# Worked Problems in Binder Design: A Three-Helix Minibinder on Uridine Kinase

## The starting design and how it sits

The target is a bacterial uridine kinase, an enzyme that phosphorylates uridine. The binder is a 68-residue minibinder with three helices. Structures and outcomes alike are computed from predictions, not measured in the laboratory.

Target sequence: MKKARVIVVSGVTASGKTTFIQKVANLCPGTAVLSFDDYSIDALPCAPSSEALLKEPYEAINQFDIQPLINDLKQIIHHCTLILIDFPFGYVHQQLAPSIDKVIYLRTPLDIVLGRLIIRDFQQQPEKIINWVTGYLEEARPLFLMHEEIISPQADYIRDGTIDLQDQMTWFKEEVLAEKTIFAE

Starting binder sequence: DLFELFRFLARLEERFERRLERLSEYRGLTPESRLRLYERYLEAVAYVIRQYEKSNGSRFFIIFFLFS

Computed backbone of the complex, before any changes:
């Protein structure tokens, strides 16, 4: 079987990447999904610090050890037609970049991201919100801004992550997949 | 304050469960691949606990946040 098309979906947490990928996989038989999250790469000692990410983002991003994801990609790339990768760094990680056909960056306004995170994580502990939001403003927001500045300019497509999911799917089908992919019917 | 620690541990468990589901879908879930996933999960848990011990709990691993 020919090499699958490899499409990376990038964005910050709560930007809508997982929902987008799940919907595509449901609509397109023969789609495989890989996710950066699943390898716990960001929770290993070799992960760069937040300070390194802010100071030297290109070098720091390449310190993430993605070899297990690369190994899985090599095992499946000849056994399906489409691979979607939930991967935050677009083309910036040099180990993955040669394998990528397209990057879609989901740009969700950071006020929406904040609201989504609060609803997701603090429904049961609302008394913790203020302390957490303080850390968001001091530490997370600068990292999200760096991420958008570094990753999104290289993406093939930049999409508003608040667009209705059905409209996003119509766009994806017509603008990204029209080239050589089989849709579920 | 153990809230942040437990929140991050819960997210590691969610990631582990999701990876098991995806490997099952690809029919690649063998005893060996399941063991490798478990080892990776336990390594991440140990690392998160060590970072919590260093930090007084409230600001470790904002990086988790970026990439979920």

In the starting model, helix 1 carries a row of arginines facing acidic target residues: binder Arg7 and Arg11 pair with the target's Asp121, Arg15 with Asp37 and Asp42, Arg18 and Arg22 with Asp38, and Arg19 with Asp72. Binder Tyr26 rests on the target's Ala32 and Val33. Helix 2 offers Tyr47 to Ala43, Leu44 and Pro45. Helix 3 is mostly greasy, with Ile63, Phe64, Leu66 and Phe67 against the target's Ser50, Ala43, Leu143, Phe144, Pro88 and Phe89, while Arg59 pairs with Glu139.

In each round, mutations are made in the parent sequence, the best design so far.

## Round 1: A44G

Problem. Relative to the parent sequence, is the A44G variant a tighter or a looser binder of the target?

Solution. Neither; predicted affinity matches the parent, which stays in place. Binder residue 44, on helix 2, makes only slight contact with the target's Ser40 and Ala43 as alanine, and with Leu44 as glycine. The whole pose shifts, and Arg19 trades the target's Asp72 for Asp42. Probably so small a side chain has little to lose here.

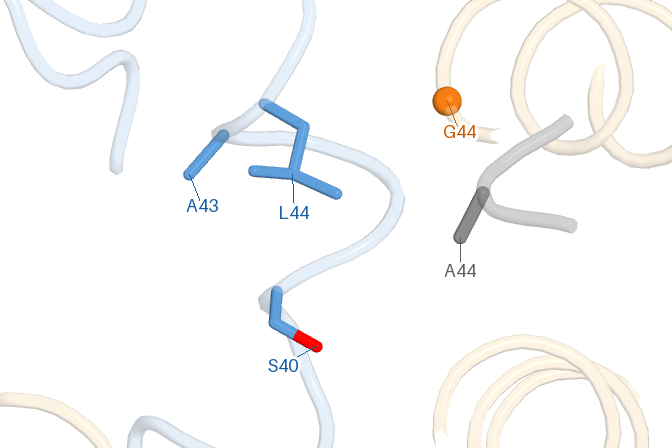
A44G close-up, with the old side chain in gray, the new one in orange and the target's Ser40, Ala43 and Leu44 in blue. The close-ups each come from a single predicted structure, whose polar contacts are dashed; the text follows the consensus of the predictions, so the two can differ.

## Round 2: R7K with E43L

Problem. Would swapping the parent sequence for the R7K, E43L variant improve predicted binding?

Solution. No, it is a lateral change by prediction, and the parent stays. On helix 1, Arg7 pairs with the target's Asp121; Lys7 loses that and only grazes Phe122. On helix 2, residue 43 rests on the target's Leu44 as either glutamate or leucine. The lost salt bridge may be offset elsewhere, but the paired mutations cannot be judged separately.

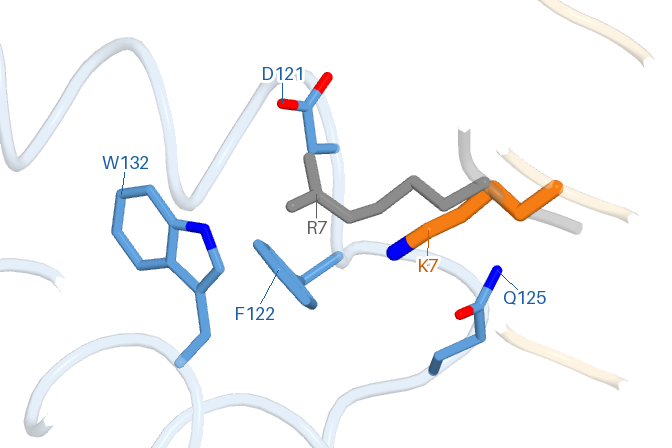
Close-up of R7K near the target's Asp121, Phe122, Gln125 and Trp132.

## Round 3: R15Q with F65T

Problem. Here is a pair to weigh: do R15Q and F65T together make the binder stick better to the target?

Solution. Yes, binding is predicted to improve, and this variant becomes the parent sequence. Arg15, on helix 1, forms salt bridges with the target's Asp37 and Asp42. Gln15 gives these up, but its side chain hydrogen-bonds to Ser40 and to the backbone of Asp37, Ser40 and Ile41. Residue 65, on helix 3, has only a faint contact with Thr13 before and after. The pose also shifts, and Arg19 and Arg40 now both pair with Asp42. A neutral polar side chain plausibly suits this mixed patch, though the mutations arrive together.

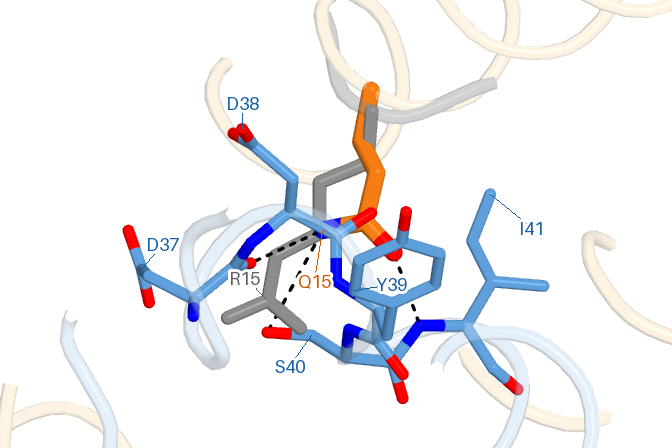
Close-up of R15Q, the old binder laid onto the new pose, with the target's Asp37, Asp38, Tyr39, Ser40 and Ile41.

## Round 4: R7M with F61Y

Problem. Predict the effect of R7M and F61Y on complex formation with the target.

Solution. Complex formation is predicted to be unaffected, so the parent stays. Met7 has no lasting contact where Arg7 pairs with the target's Asp121. On helix 3, Phe61 lies against the target's Trp132, and Tyr61 hydrogen-bonds to it instead. Tyrosine keeps the aromatic ring, which may be why that swap is tolerated, but the pair hides each mutation's own effect.

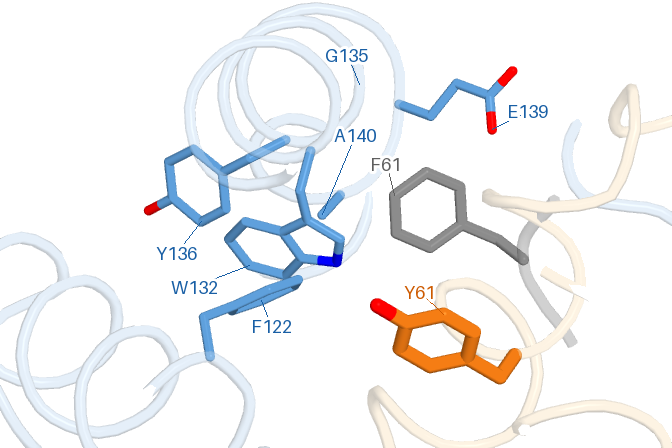
Close-up of F61Y with the target's Phe122, Trp132, Gly135, Tyr136, Glu139 and Ala140.

## Round 5: R40T

Problem. Relative to the parent sequence, would R40T be expected to raise or lower binding to the target?

Solution. Neither; it would likely leave binding unchanged, and the parent stays. Arg40, on helix 2, forms salt bridges with the target's Asp42 and Asp65. Thr40 is short and uncharged, and keeps only light contact with Ile41, Asp42 and Pro45. Nearby, binder Tyr47 gains contact with Ala47. The arginine's salt bridges look dispensable in this model.

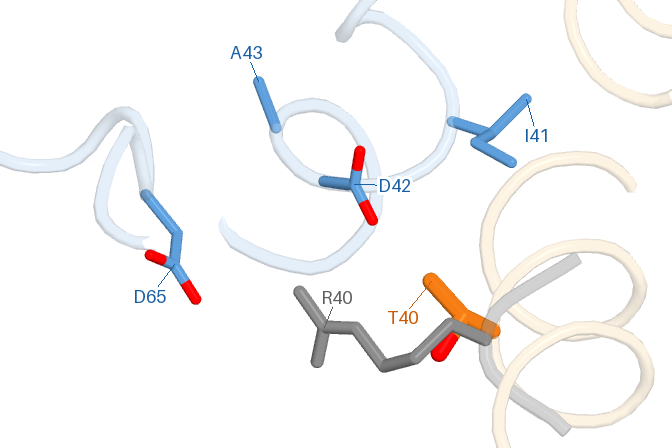
Close-up of R40T with the target's Ile41, Asp42, Ala43 and Asp65.

## Round 6: F3E with F67L

Problem. Is the F3E, F67L variant a tighter or a looser binder than the parent sequence?

Solution. Looser, by prediction, and the parent stays. Phe3, at the start of helix 1, touches the target's Gln125 and Lys128. Phe67, near the end of helix 3, lies against Pro88, Phe89 and His147, and its backbone hydrogen-bonds to Lys17. The model does not place either new side chain reliably, so their contacts cannot be read. Leucine lacks the aromatic ring that meets Phe89, a possible reason, but the two mutations are not separated.

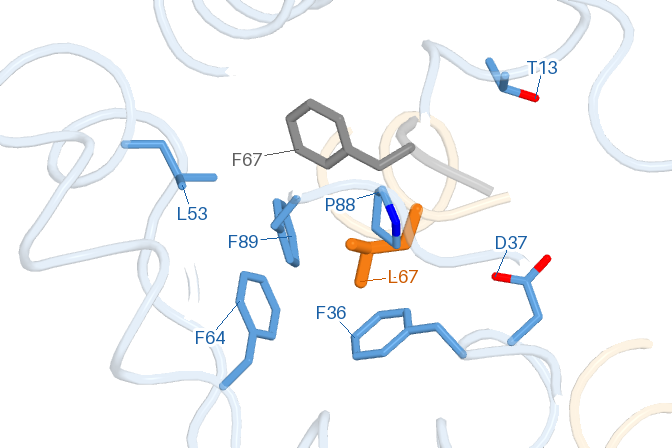
Close-up of F67L with the target's Thr13, Phe36, Asp37, Leu53, Phe64, Pro88 and Phe89.

## Round 7: F3N

Problem. Would replacing the parent sequence with the F3N variant give a better predicted binder?

Solution. No, it is predicted to be a lateral change, and the parent stays. Phe3 touches the target's Gln125 and Lys128; Asn3 holds no lasting contact. This mutation stands alone, so the phenylalanine's contacts appear to add little. That casts some suspicion on F67L in the previous round, without proving it, since glutamate differs from asparagine in charge.

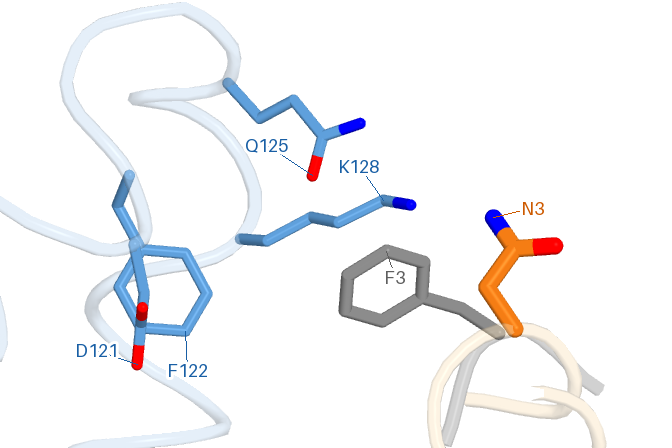
Close-up of F3N with the target's Asp121, Phe122, Gln125 and Lys128.

## Round 8: F3M with L66K

Problem. Consider F3M and L66K together: do they make the binder hold the target better?

Solution. No, binding is predicted to get worse, and the parent stays. Leu66, on helix 3, sits against the target's Ala140, Leu143 and Phe144, with a backbone-to-backbone hydrogen bond to Thr13. Neither Met3 nor Lys66 is placed reliably. A charged lysine is a poor match for such a greasy pocket, which probably matters, although F3M is not tested alone.

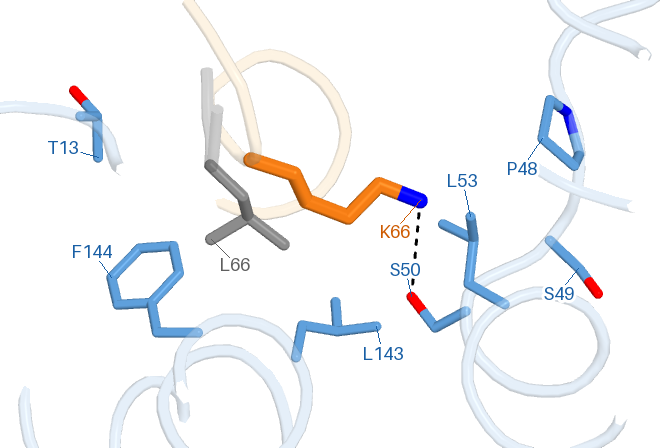
Close-up of L66K with the target's Thr13, Pro48, Ser49, Ser50, Leu53, Leu143 and Phe144.

## Round 9: R27M

Problem. Predict the effect of R27M on complex formation with the target.

Solution. Complex formation is predicted to be strongly favored, and this variant becomes the parent sequence. Arg27, in the loop after helix 1, has no lasting target contact. Met27 lies against the target's Gln75 and Ile76, and helix 1 gains contacts too: Arg18 with Asp38, Arg22 with Val33 and Leu23 with Asp72. An uncharged, greasy side chain plausibly suits Ile76 better than arginine does.

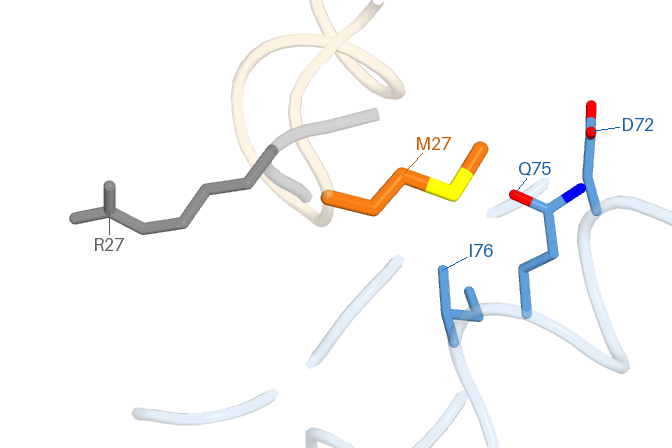
Close-up of R27M, the old binder laid onto the new pose, with the target's Asp72, Gln75 and Ile76.

## Round 10: R7M with L66V

Problem. Would R7M and L66V together be expected to raise or lower binding?

Solution. Neither; binding is predicted to stay about level, and the parent stays. Met7 again loses the salt bridge to the target's Asp121. Val66 touches Ala140, Leu143 and Phe144 and has the backbone hydrogen bond to Thr13, where Leu66 in this parent meets only Leu143. Elsewhere, Phe3, Phe16 and Tyr41 each lose a contact. Gains and losses may cancel, but the pair does not show which mutation does what.

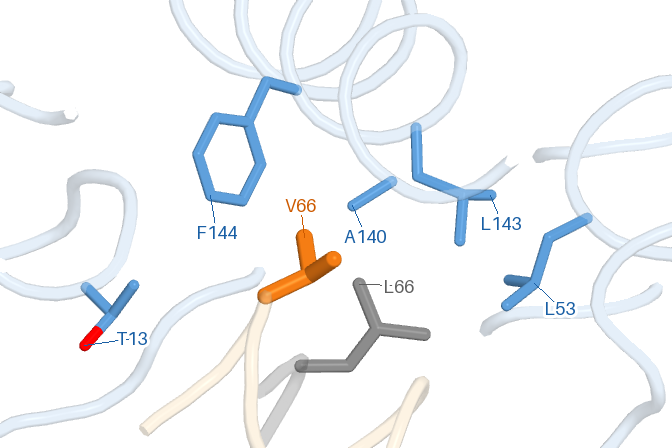
Close-up of L66V with the target's Thr13, Leu53, Ala140, Leu143 and Phe144.

## Round 11: Y47H with R59D

Problem. Is the Y47H, R59D variant tighter or looser than the parent sequence?

Solution. Much looser, by prediction, and the parent stays. On helix 2, His47 keeps Tyr47's contacts with the target's Leu44 and Pro45. On helix 3, Arg59 has no lasting contact in this parent, while Asp59 sits close to Glu139. Two negative charges side by side should repel, a likely contributor, though this round alone cannot clear Y47H.

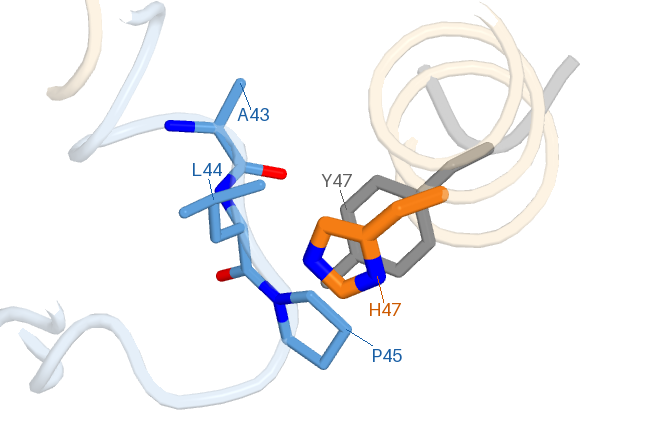
Close-up of Y47H with the target's Ala43, Leu44 and Pro45.

## Round 12: I62V with L66V

Problem. Would exchanging the parent sequence for the I62V, L66V variant improve predicted binding?

Solution. Yes, an improvement is predicted, and this variant becomes the parent sequence. Both residues are on helix 3. Ile62 only brushes the target's Glu139, whereas Val62 rests on Glu139 and Ala140. Val66 again meets Ala140, Leu143 and Phe144, with the hydrogen bond to Thr13. The smaller side chains may let the helix fit more closely; how the benefit divides between them is unknown.

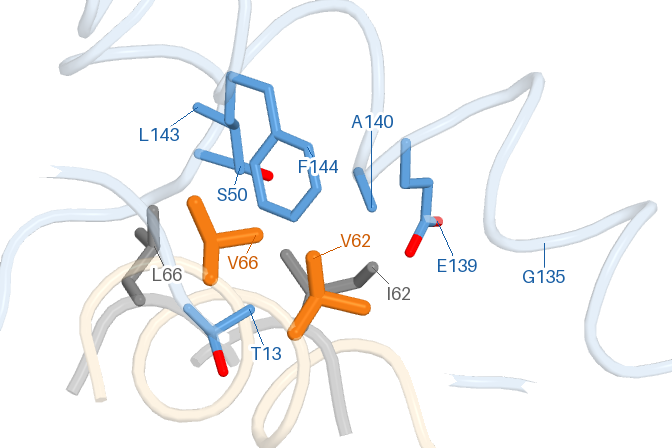
Close-up of L66V and I62V with the target's Thr13, Ser50, Gly135, Glu139, Ala140, Leu143 and Phe144.

## Round 13: I63R

Problem. A single mutation this time: does I63R make the binder stick better?

Solution. No, binding is predicted to become much worse, and the parent stays. Ile63, on helix 3, nestles against the target's Ser49, Ser50, Leu53 and Phe64. Arg63 replaces this with a salt bridge to Asp42 and a side-chain hydrogen bond to the backbone of Pro48. The new polar contacts evidently do not repay the loss of greasy contact with Leu53 and Phe64.

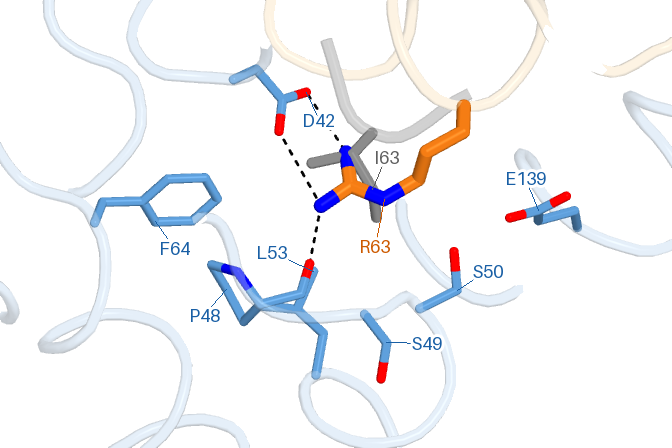
Close-up of I63R with the target's Asp42, Pro48, Ser49, Ser50, Leu53, Phe64 and Glu139.

## Round 14: R59D

Problem. Predict what R59D alone does to complex formation.

Solution. Complex formation is predicted to be strongly disfavored, and the parent stays. In this parent, Arg59 forms a salt bridge with the target's Glu139. Asp59 instead hydrogen-bonds to Ser50, both side chain and backbone. Reversing the charge removes the attraction to Glu139, a likely reason. Since R59D fails alone, it probably accounts for much of the loss when paired with Y47H.

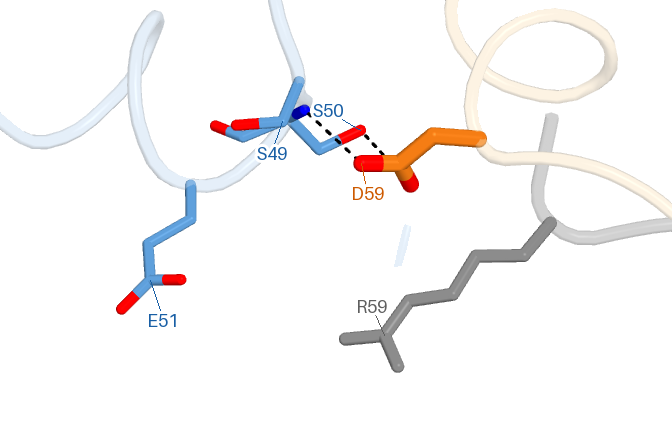
Close-up of R59D, the old binder laid onto the new pose, with the target's Ser49, Ser50 and Glu51.

## Round 15: Q15R with E43R

Problem. Would Q15R and E43R be expected to raise or lower binding relative to the parent sequence?

Solution. Lower it, most likely, and by a large margin; the parent stays. Gln15 and Arg15 make the same contacts, with the target's Asp37 and Ser40, and residue 43 has no lasting contact either way. Arg7 does lose Asp121, but R7M and R7K cost little in their own pairs. The contacts do not explain so large a drop, nor which mutation causes it.

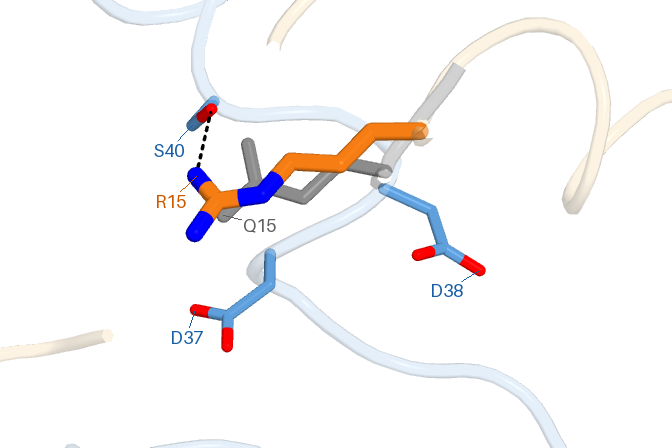
Close-up of Q15R with the target's Asp37, Asp38 and Ser40.

## The best design

The best design is the parent sequence from the I62V, L66V round. It carries R15Q, F65T, R27M, I62V and L66V, and is predicted to bind far better than the start.

Final binder sequence: DLFELFRFLARLEEQFERRLERLSEYMGLTPESRLRLYERYLEAVAYVIRQYEKSNGSRFFVIFTVFS

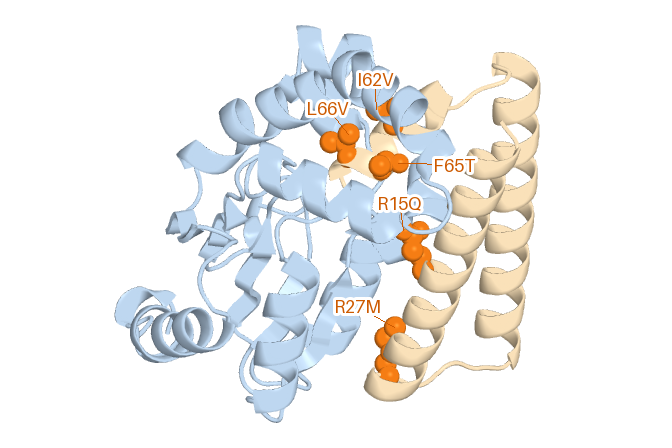
The whole final complex, target in pale blue and binder in pale orange, with the side chains that differ from the start as orange spheres.

## What this target wants from a binder

The predictions favor a greasy helix 3. Position 63 needs an apolar side chain against the target's Leu53 and Phe64, and arginine there is costly. Positions 62 and 66 do well as valine together, beside Ala140, Leu143 and Phe144; lysine at 66 looks unwise, and so does losing the aromatic ring at 67, though both come from paired mutations. Position 59 should stay positive near Glu139, since aspartate fails both alone and in a pair.

In the loop after helix 1, position 27 favors methionine beside Ile76, the clearest single gain. At position 15, glutamine looks better than arginine despite the acidic surroundings, but a second mutation is present each time.

Other positions are forgiving. F3N, R40T and A44G each leave predicted binding level, and losing Arg7's salt bridge is tolerated in three pairs. The broader lesson is that a visible salt bridge need not be a valuable one: the predictions favor protecting the greasy core of the interface first, and avoiding misplaced charge.